A nanobody against the phosphopantetheine-binding protein of Acetobacter senegalensis

The surface covered by this nanobody was formed by two helical stretches of the target and the loops beside them. It was mostly nonpolar, made of proline, alanine and leucine side chains, with a histidine at one edge and several charged residues at another.

Target sequence, possibly one domain of the protein: REIVEARTPAEAALLAVWREVLGHDTIGVTDNFFEVGGDSLSALRVLALSRQLHISVQIESVLKGIPIGDAIQEQCQADSTGLVNSVAEFTSIFTDMDASKDSK

Starting nanobody: QVQLQESGGGLVQPGGSLRLSCIASGRTSGLNEFGWFRQVPGKERTFVSGINWRVGIPYYVNSVKGRFTISRDRAKNTVYLQMNSLKPEDTAVYYCAAGPNVYNLNYWGQGTQVTVSS

In silico complex, binder last:
Amino acid sequence: REIVEARTPAEAALLAVWREVLGHDTIGVTDNFFEVGGDSLSALRVLALSRQLHISVQIESVLKGIPIGDAIQEQCQADSTGLVNSVAEFTSIFTDMDASKDSK
Amino acid sequence: QVQLQESGGGLVQPGGSLRLSCIASGRTSGLNEFGWFRQVPGKERTFVSGINWRVGIPYYVNSVKGRFTISRDRAKNTVYLQMNSLKPEDTAVYYCAAGPNVYNLNYWGQGTQVTVSS
């Protein structure tokens, strides 16, 4: 299988999260999370690390095996409530306020 | 606002090394992501490496993994790109970029030339 590399900072950052969580580098932006060693527990680790890095990722996209390249494009289209799920109560709303206090 | 100033470019032979620096000044408290891009004349600017400012997790495109190392010094508001085992295809103008997240890298330096040639 051909490894398709990231071309944008967002893709590169999320790819780095997957690689960090899964412990190997044989992962590209067109890969299915589960085909490269992912499972439900590691998907939660992806969410947690992604929040730490200010990367917006829908956990359901990862669980459905949606590749990084498509998940990032889907996030851009789904800034409305049309893709809201029960995980949304988990403070993703606060990332929209832009007034988060990351003071020195 | 925010100013980014690159330095450390130059001419080196294949296999050589350079260290680029990017110093951020101004209102830097909202910057969470720093990155390096490069541009070959006649082509689009392409991503090379990035780092999360707070956590310090680096990320790279495959073509530079193992050869380039991005790091940051929070006390100096500086990001570094250590470039080892340089190849002719690494020749480009290197730009530092920064912003609040990976989707909004709003601030850019003026660039520093890196030339790898015998």

Residues are numbered sequentially along each chain, without an antibody numbering scheme. All structures and all effects on binding were computed from predicted models of the interface, and none was measured.

At the start, binder framework residues F37 and F47 and CDR3 residues V102 and L105 surrounded target P9. CDR2 lay over target L53, and binder N32 in CDR1 met target H54. Every swap below was made in the binder, and each design was compared with the parent sequence, meaning the best one up to that point.

Design 1. Y103G, in CDR3, was predicted to be harmful. The tyrosine had rested against target A10 and S56 and made a hydrogen bond to the S56 backbone. With glycine, the binder could not be placed reliably on the target. Losing the side chain and loosening the loop may both have mattered in this starting pose.

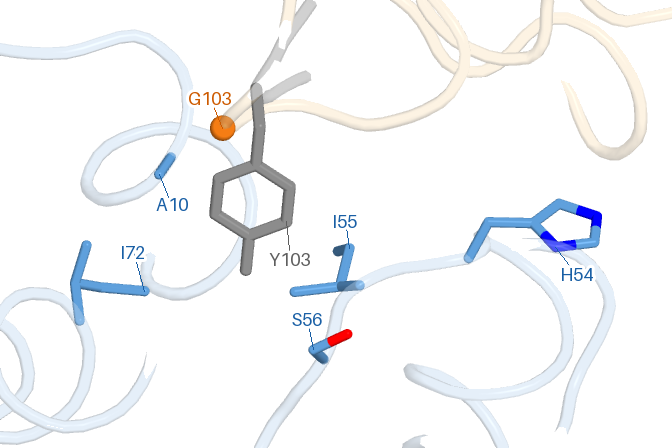
Y103G near target A10, S56 and I72, with the old side chain in gray, the new one in orange and target residues in blue. Each close-up shows one of several predicted models, with close polar atoms joined by dashes; the description keeps to bonds found in a majority of the models.

Design 2. The combination P58Y+N101R+Y103F was also predicted to be harmful. Binder P58 in CDR2 had only grazed target A16, and N101 in CDR3 had only grazed target H54. Both gave way to much larger residues, while phenylalanine at 103 lacked the tyrosine hydroxyl, a possible partner for the target S56 backbone. The resulting pose was too uncertain to read, and no single swap could be blamed.

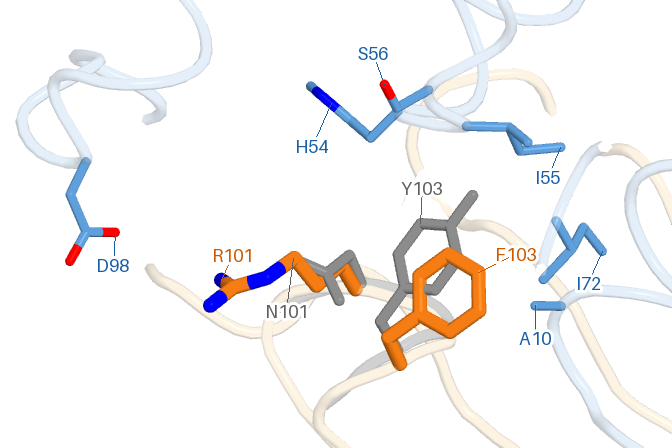
Y103F and N101R laid onto the earlier pose, near target A10, H54, I55 and S56.

Design 3. For Y59L, in CDR2, the prediction was harmful. The tyrosine had covered target A12 and A13, and the leucine variant had no dependable binding pose. Adjacent alanines leave a fairly flat patch on a helix, which a ring probably covers better than a shorter, branched side chain.

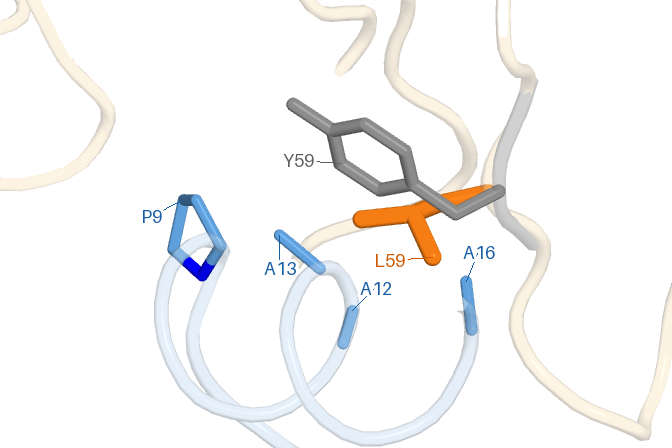
Y59L laid onto the earlier pose, beside target P9, A12, A13 and A16.

Design 4. V55Y+I57F+V102P was predicted to be helpful and became the parent sequence. In CDR2, Y55 kept the valine's contact with target L53 and added Q52. F57 also kept L53, but exchanged the isoleucine's contact with L49 for A16, V17 and E20, so that it bridged both helical stretches. In CDR3, P102 held on to target P9 and A10 and added A13 and I55. The pose shifted, bringing binder Y59 against target P9 and binder Y103 against target I72. Broader nonpolar coverage was a likely reason for the gain, although this design could not apportion it among the swaps.

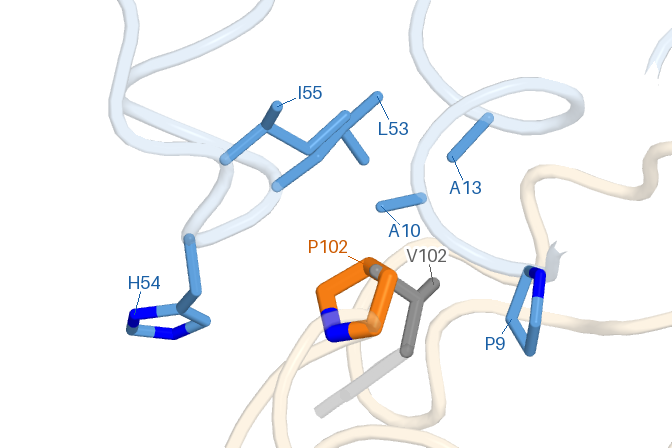
V102P among target P9, A10, A13 and I55.

Design 5. Y103S was predicted to be helpful and was carried forward. In the shifted pose, the tyrosine had touched target A10, I55, S56, I72, Q75, C76 and D79, and still made its hydrogen bond to the S56 backbone. Serine merely brushed A10, so the contacts did not explain the improvement. The ring may have become crowded in the new pose. The glycine result in design 1 came from a different parent sequence, and glycine also makes a loop more flexible than serine does.

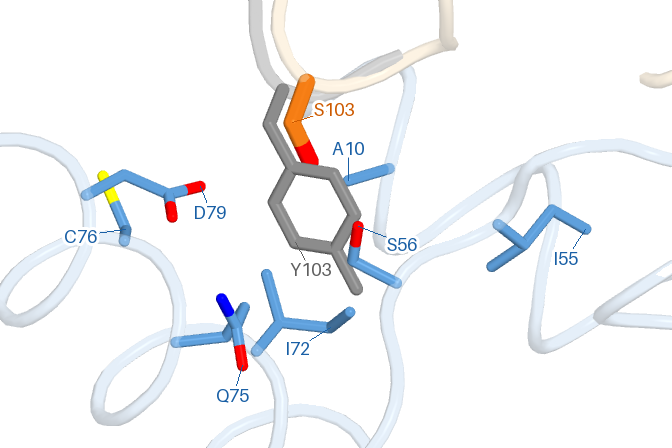
Y103S with target A10, I55, S56, I72, Q75, C76 and D79.

Design 6. S103I was predicted to be very harmful. Where serine had hardly met the target, isoleucine reached target I72 and C76, while binder Y55 lost its contact with target L53. A bulky residue here may have pulled the binder away from the main site. Together with design 5, this suggested that extra contact around I72 was no advantage in this pose.

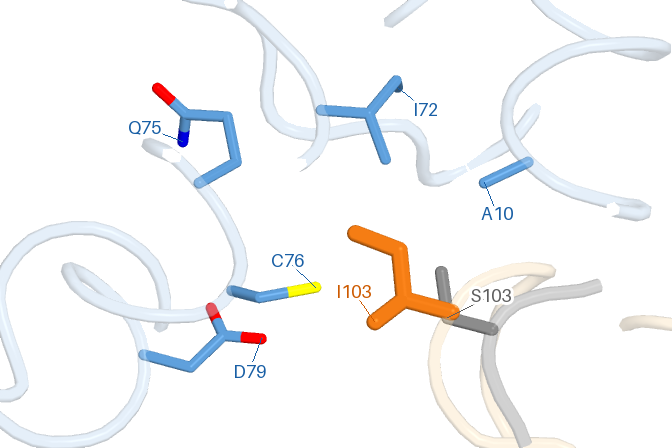
S103I near target A10, I72 and C76.

Design 7. The prediction for N32G+P102D+S103T was strongly harmful. Binder N32 had lain against target H54, P102 against P9, A13 and I55, and S103 lightly against A10. The swaps removed the first side chain, put a charge at the second position and added a branch at the third. No trustworthy pose emerged, and this design alone could not separate their effects.

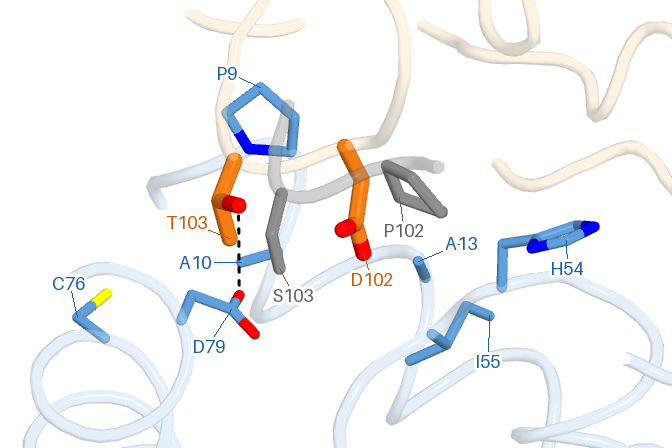
P102D and S103T near target P9, A10, A13 and I55.

Design 8. F57L, in CDR2, was predicted to be very harmful. Leucine still met target A16 and V17, but no longer reached E20 or L53 as phenylalanine had. Binder Y55 also traded target Q52 for L49. Nonpolar character alone was apparently insufficient, and the ring seemed to be needed to span from A16 and V17 to L53.

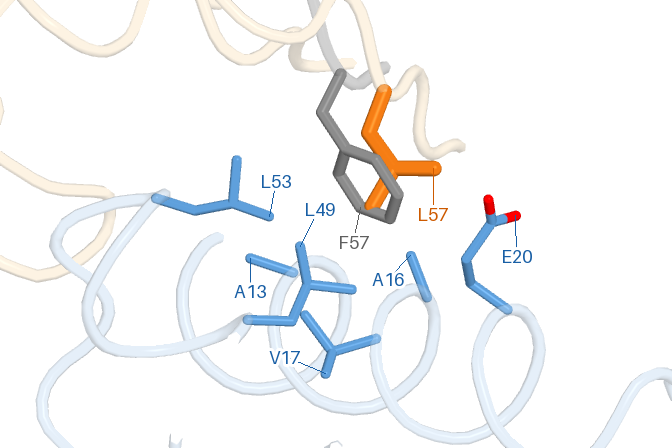
F57L among target A16, V17, E20, L49 and L53.

Design 9. On its own, P102D was predicted to be strongly harmful. Proline had nestled among target P9, A13 and I55, whereas the aspartate variant could not be positioned with confidence. A carboxylate in that nonpolar spot would have to shed water without gaining a charged partner, and the loop would lose proline's rigidity. This swap could have been enough to account for design 7, which left the effects of N32G and S103T unknown.

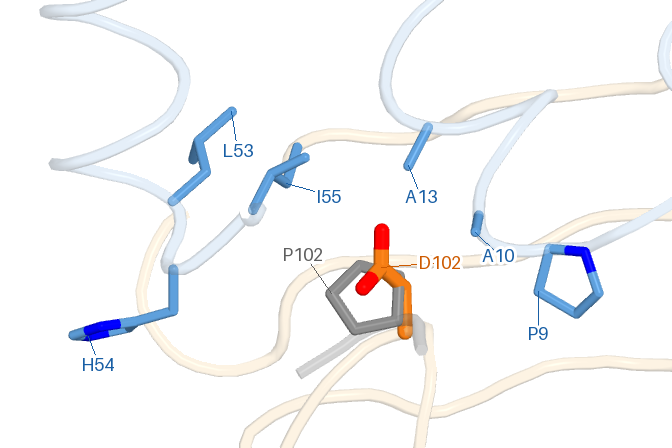
P102D beside target P9, A10, A13 and I55.

Design 10. A very harmful effect was predicted for F57K. The phenylalanine contacts with target A16, V17, E20 and L53 gave way to an unresolved pose. Lysine could in principle have paired with E20, but the rest of this patch was nonpolar and probably ill suited to a flexible, charged side chain.

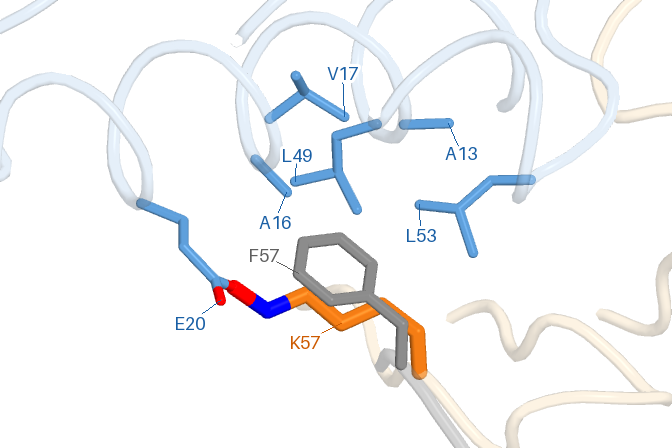
F57K near target A16, V17, E20 and L53.

Design 11. N52H, in CDR2, was predicted to be helpful and entered the parent sequence. Asparagine had simply lain against target L53. Histidine kept that contact and added a hydrogen bond to target H54. Its ring offers both a flat face and polar nitrogens, which plausibly suited a place where a leucine and a histidine sat side by side.

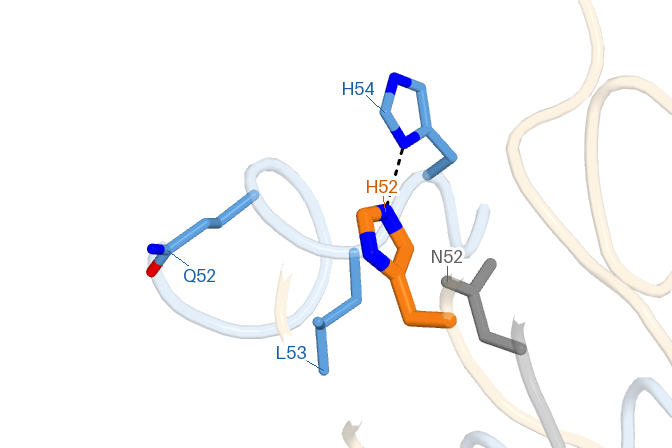
N52H beside target Q52, L53 and H54.

Design 12. N32D, in CDR1, was predicted to be very harmful. Asparagine had rested against target H54, and aspartate formed a hydrogen bond to it, but the bond from binder H52 to the same residue disappeared. The two binder residues may have competed for H54, leaving a new charge at the interface with no net gain in bonding.

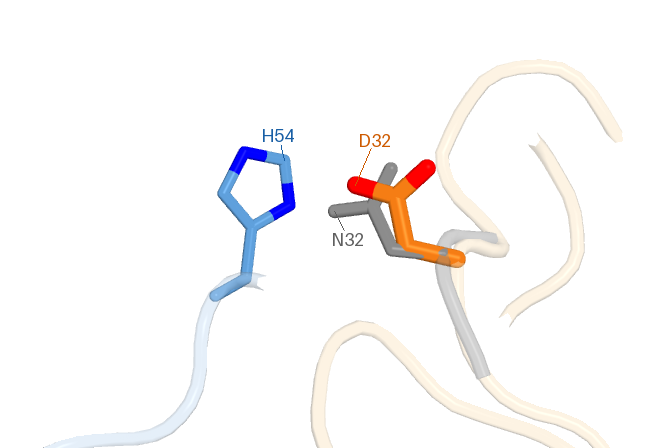
N32D next to target H54.

Design 13. F57L, now in the parent sequence containing H52, was again predicted to be very harmful. As before, leucine retained target A16 and V17 and let go of E20 and L53. This time the pose shifted and binder H52 lost its hydrogen bond to target H54, suggesting that the F57 ring also helped hold the rest of CDR2 in place.

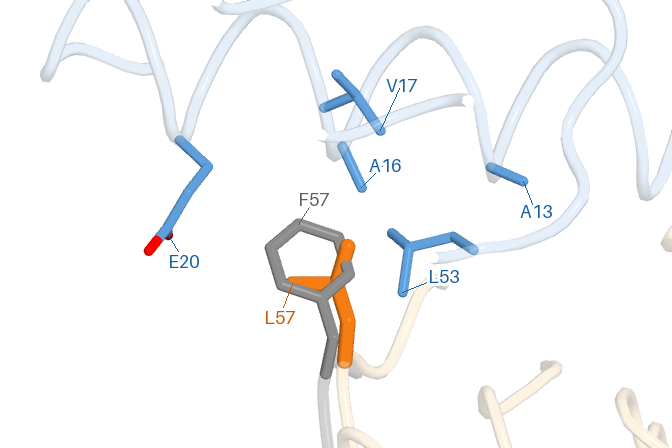
F57L with target A16, V17, E20 and L53.

Design 14. Y59L in this later parent sequence drew a strongly harmful prediction. The tyrosine by then covered target P9 as well as A12 and A13, and leucine once more left the binder's placement in doubt. The agreement with design 3 supported a need for a broad ring over this part of the helix.

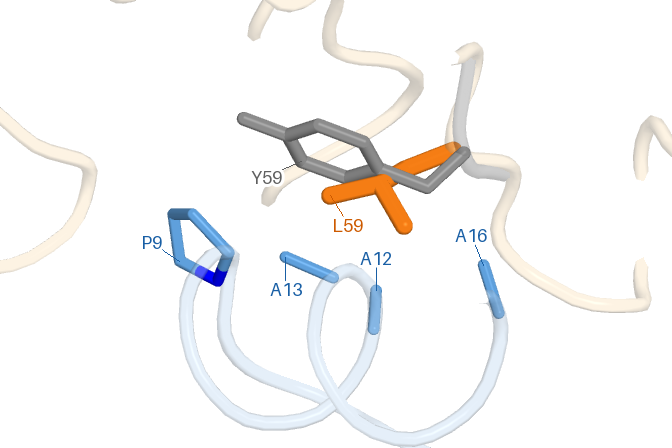
Y59L laid onto the earlier pose, over target P9, A12 and A13.

Design 15. H52S was predicted to be harmful. Histidine had touched target L53 and bonded to H54, whereas serine made only glancing contact with L53, and the pose shifted. Serine can form hydrogen bonds, but it was probably too short to serve either target residue well.

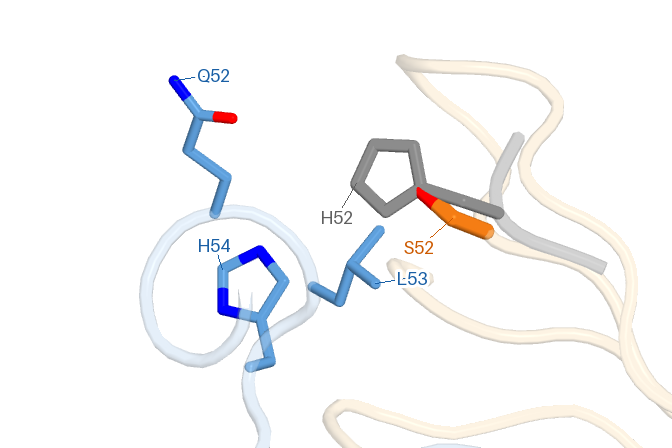
H52S near target Q52, L53 and H54.

Design 16. Y55W, in CDR2, was predicted to be harmless, with essentially no change, and the parent sequence kept its tyrosine. Both rings lay against target Q52 and L53. The larger one found no new partner, which suggested that this position had spare room but little more surface to cover.

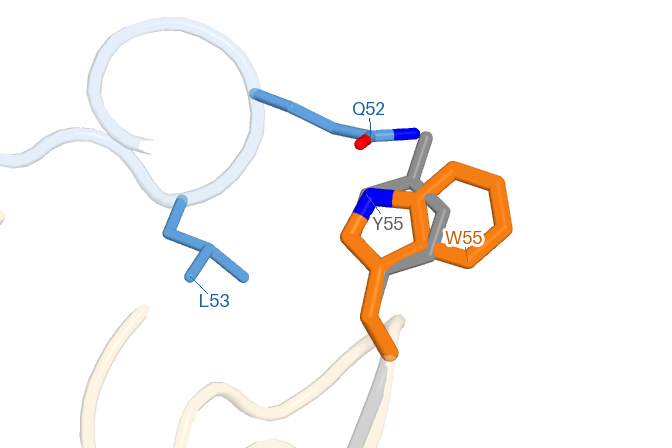
Y55W beside target Q52 and L53, with the old binder laid onto the new pose.

Design 17. Y55T was predicted to be helpful and was carried forward. Threonine touched the same target residues as tyrosine, Q52 and L53. The pose shifted, however, and binder H52 gained a hydrogen bond to the target Q52 backbone and closer contact with H54. The smaller side chain probably let CDR2 settle against the end of the helix, so that the benefit came through a neighboring residue.

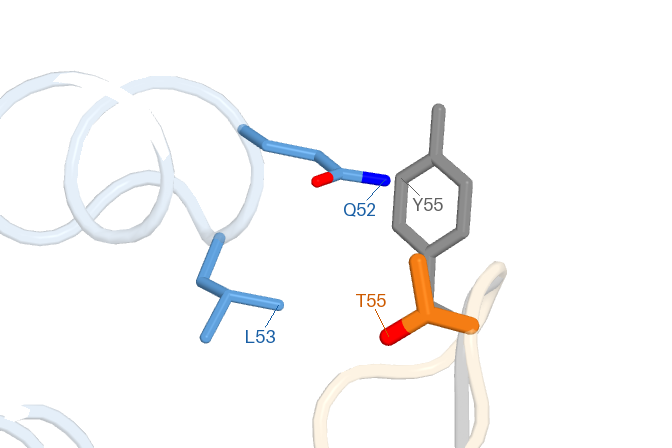
Y55T beside target Q52 and L53.

Design 18. H52N, a return to the starting residue, was predicted to be harmful, and histidine stayed. Histidine had made hydrogen bonds to the target Q52 backbone and to H54, while touching L53 and H54. Asparagine touched L53 and bonded to its backbone, but engaged neither Q52 nor H54. As with serine, failure to reach H54 was a likely cause.

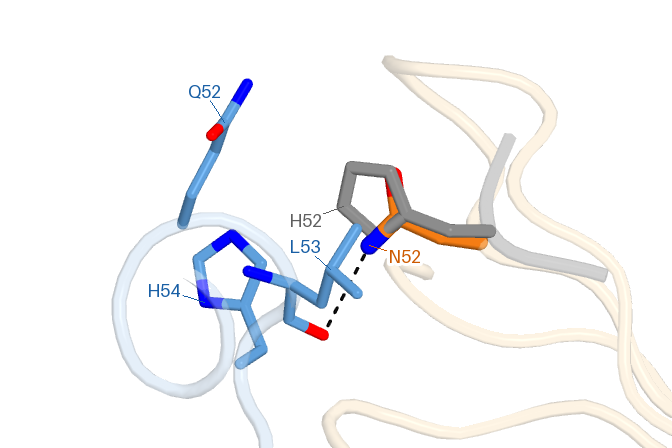
H52N with target Q52, L53 and H54.

The best sequence overall was design 17, which differed from the start by N52H+V55T+I57F+V102P+Y103S. Its interface was modelled with confidence and was predicted to be far better than the starting one.

Final nanobody: QVQLQESGGGLVQPGGSLRLSCIASGRTSGLNEFGWFRQVPGKERTFVSGIHWRTGFPYYVNSVKGRFTISRDRAKNTVYLQMNSLKPEDTAVYYCAAGPNPSNLNYWGQGTQVTVSS

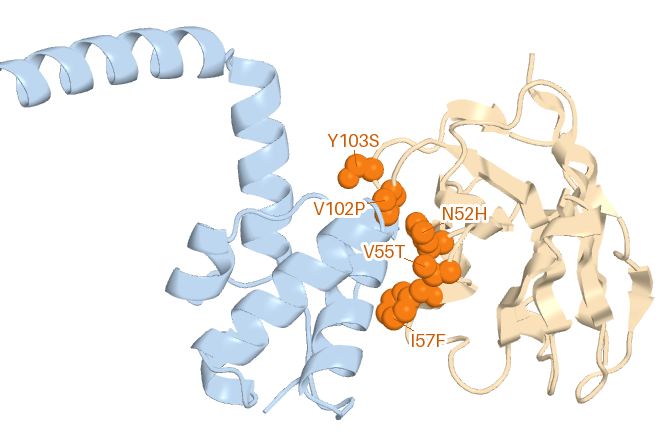
The whole final complex, with the target in pale blue, the binder in pale orange and the side chains that differ from the start as orange spheres.

For this target, the predictions favored a nonpolar core built on binder F57, Y59 and P102. Phenylalanine at 57 joined target A16, V17 and E20 to L53, and tyrosine at 59 covered target P9, A12 and A13. A compact, uncharged proline at 102 fitted among target P9, A10, A13 and I55. Binder F37, F47 and L105 completed the enclosure of P9 but were never varied. Nor was binder K65, which formed a salt bridge with target D25 while lying near the like charge of R19.

Around target Q52, L53 and H54, the predictions favored histidine at binder position 52, threonine over a large ring at 55, and neutral asparagine over aspartate at 32. At 103 they favored a small serine once the pose had shifted, although glycine had fared poorly in the starting sequence. The choices to avoid were leucine at 57 or 59, a charge such as lysine at 57 or aspartate at 102, shorter polar residues at 52, and bulk at 103 reaching toward target I72 and C76.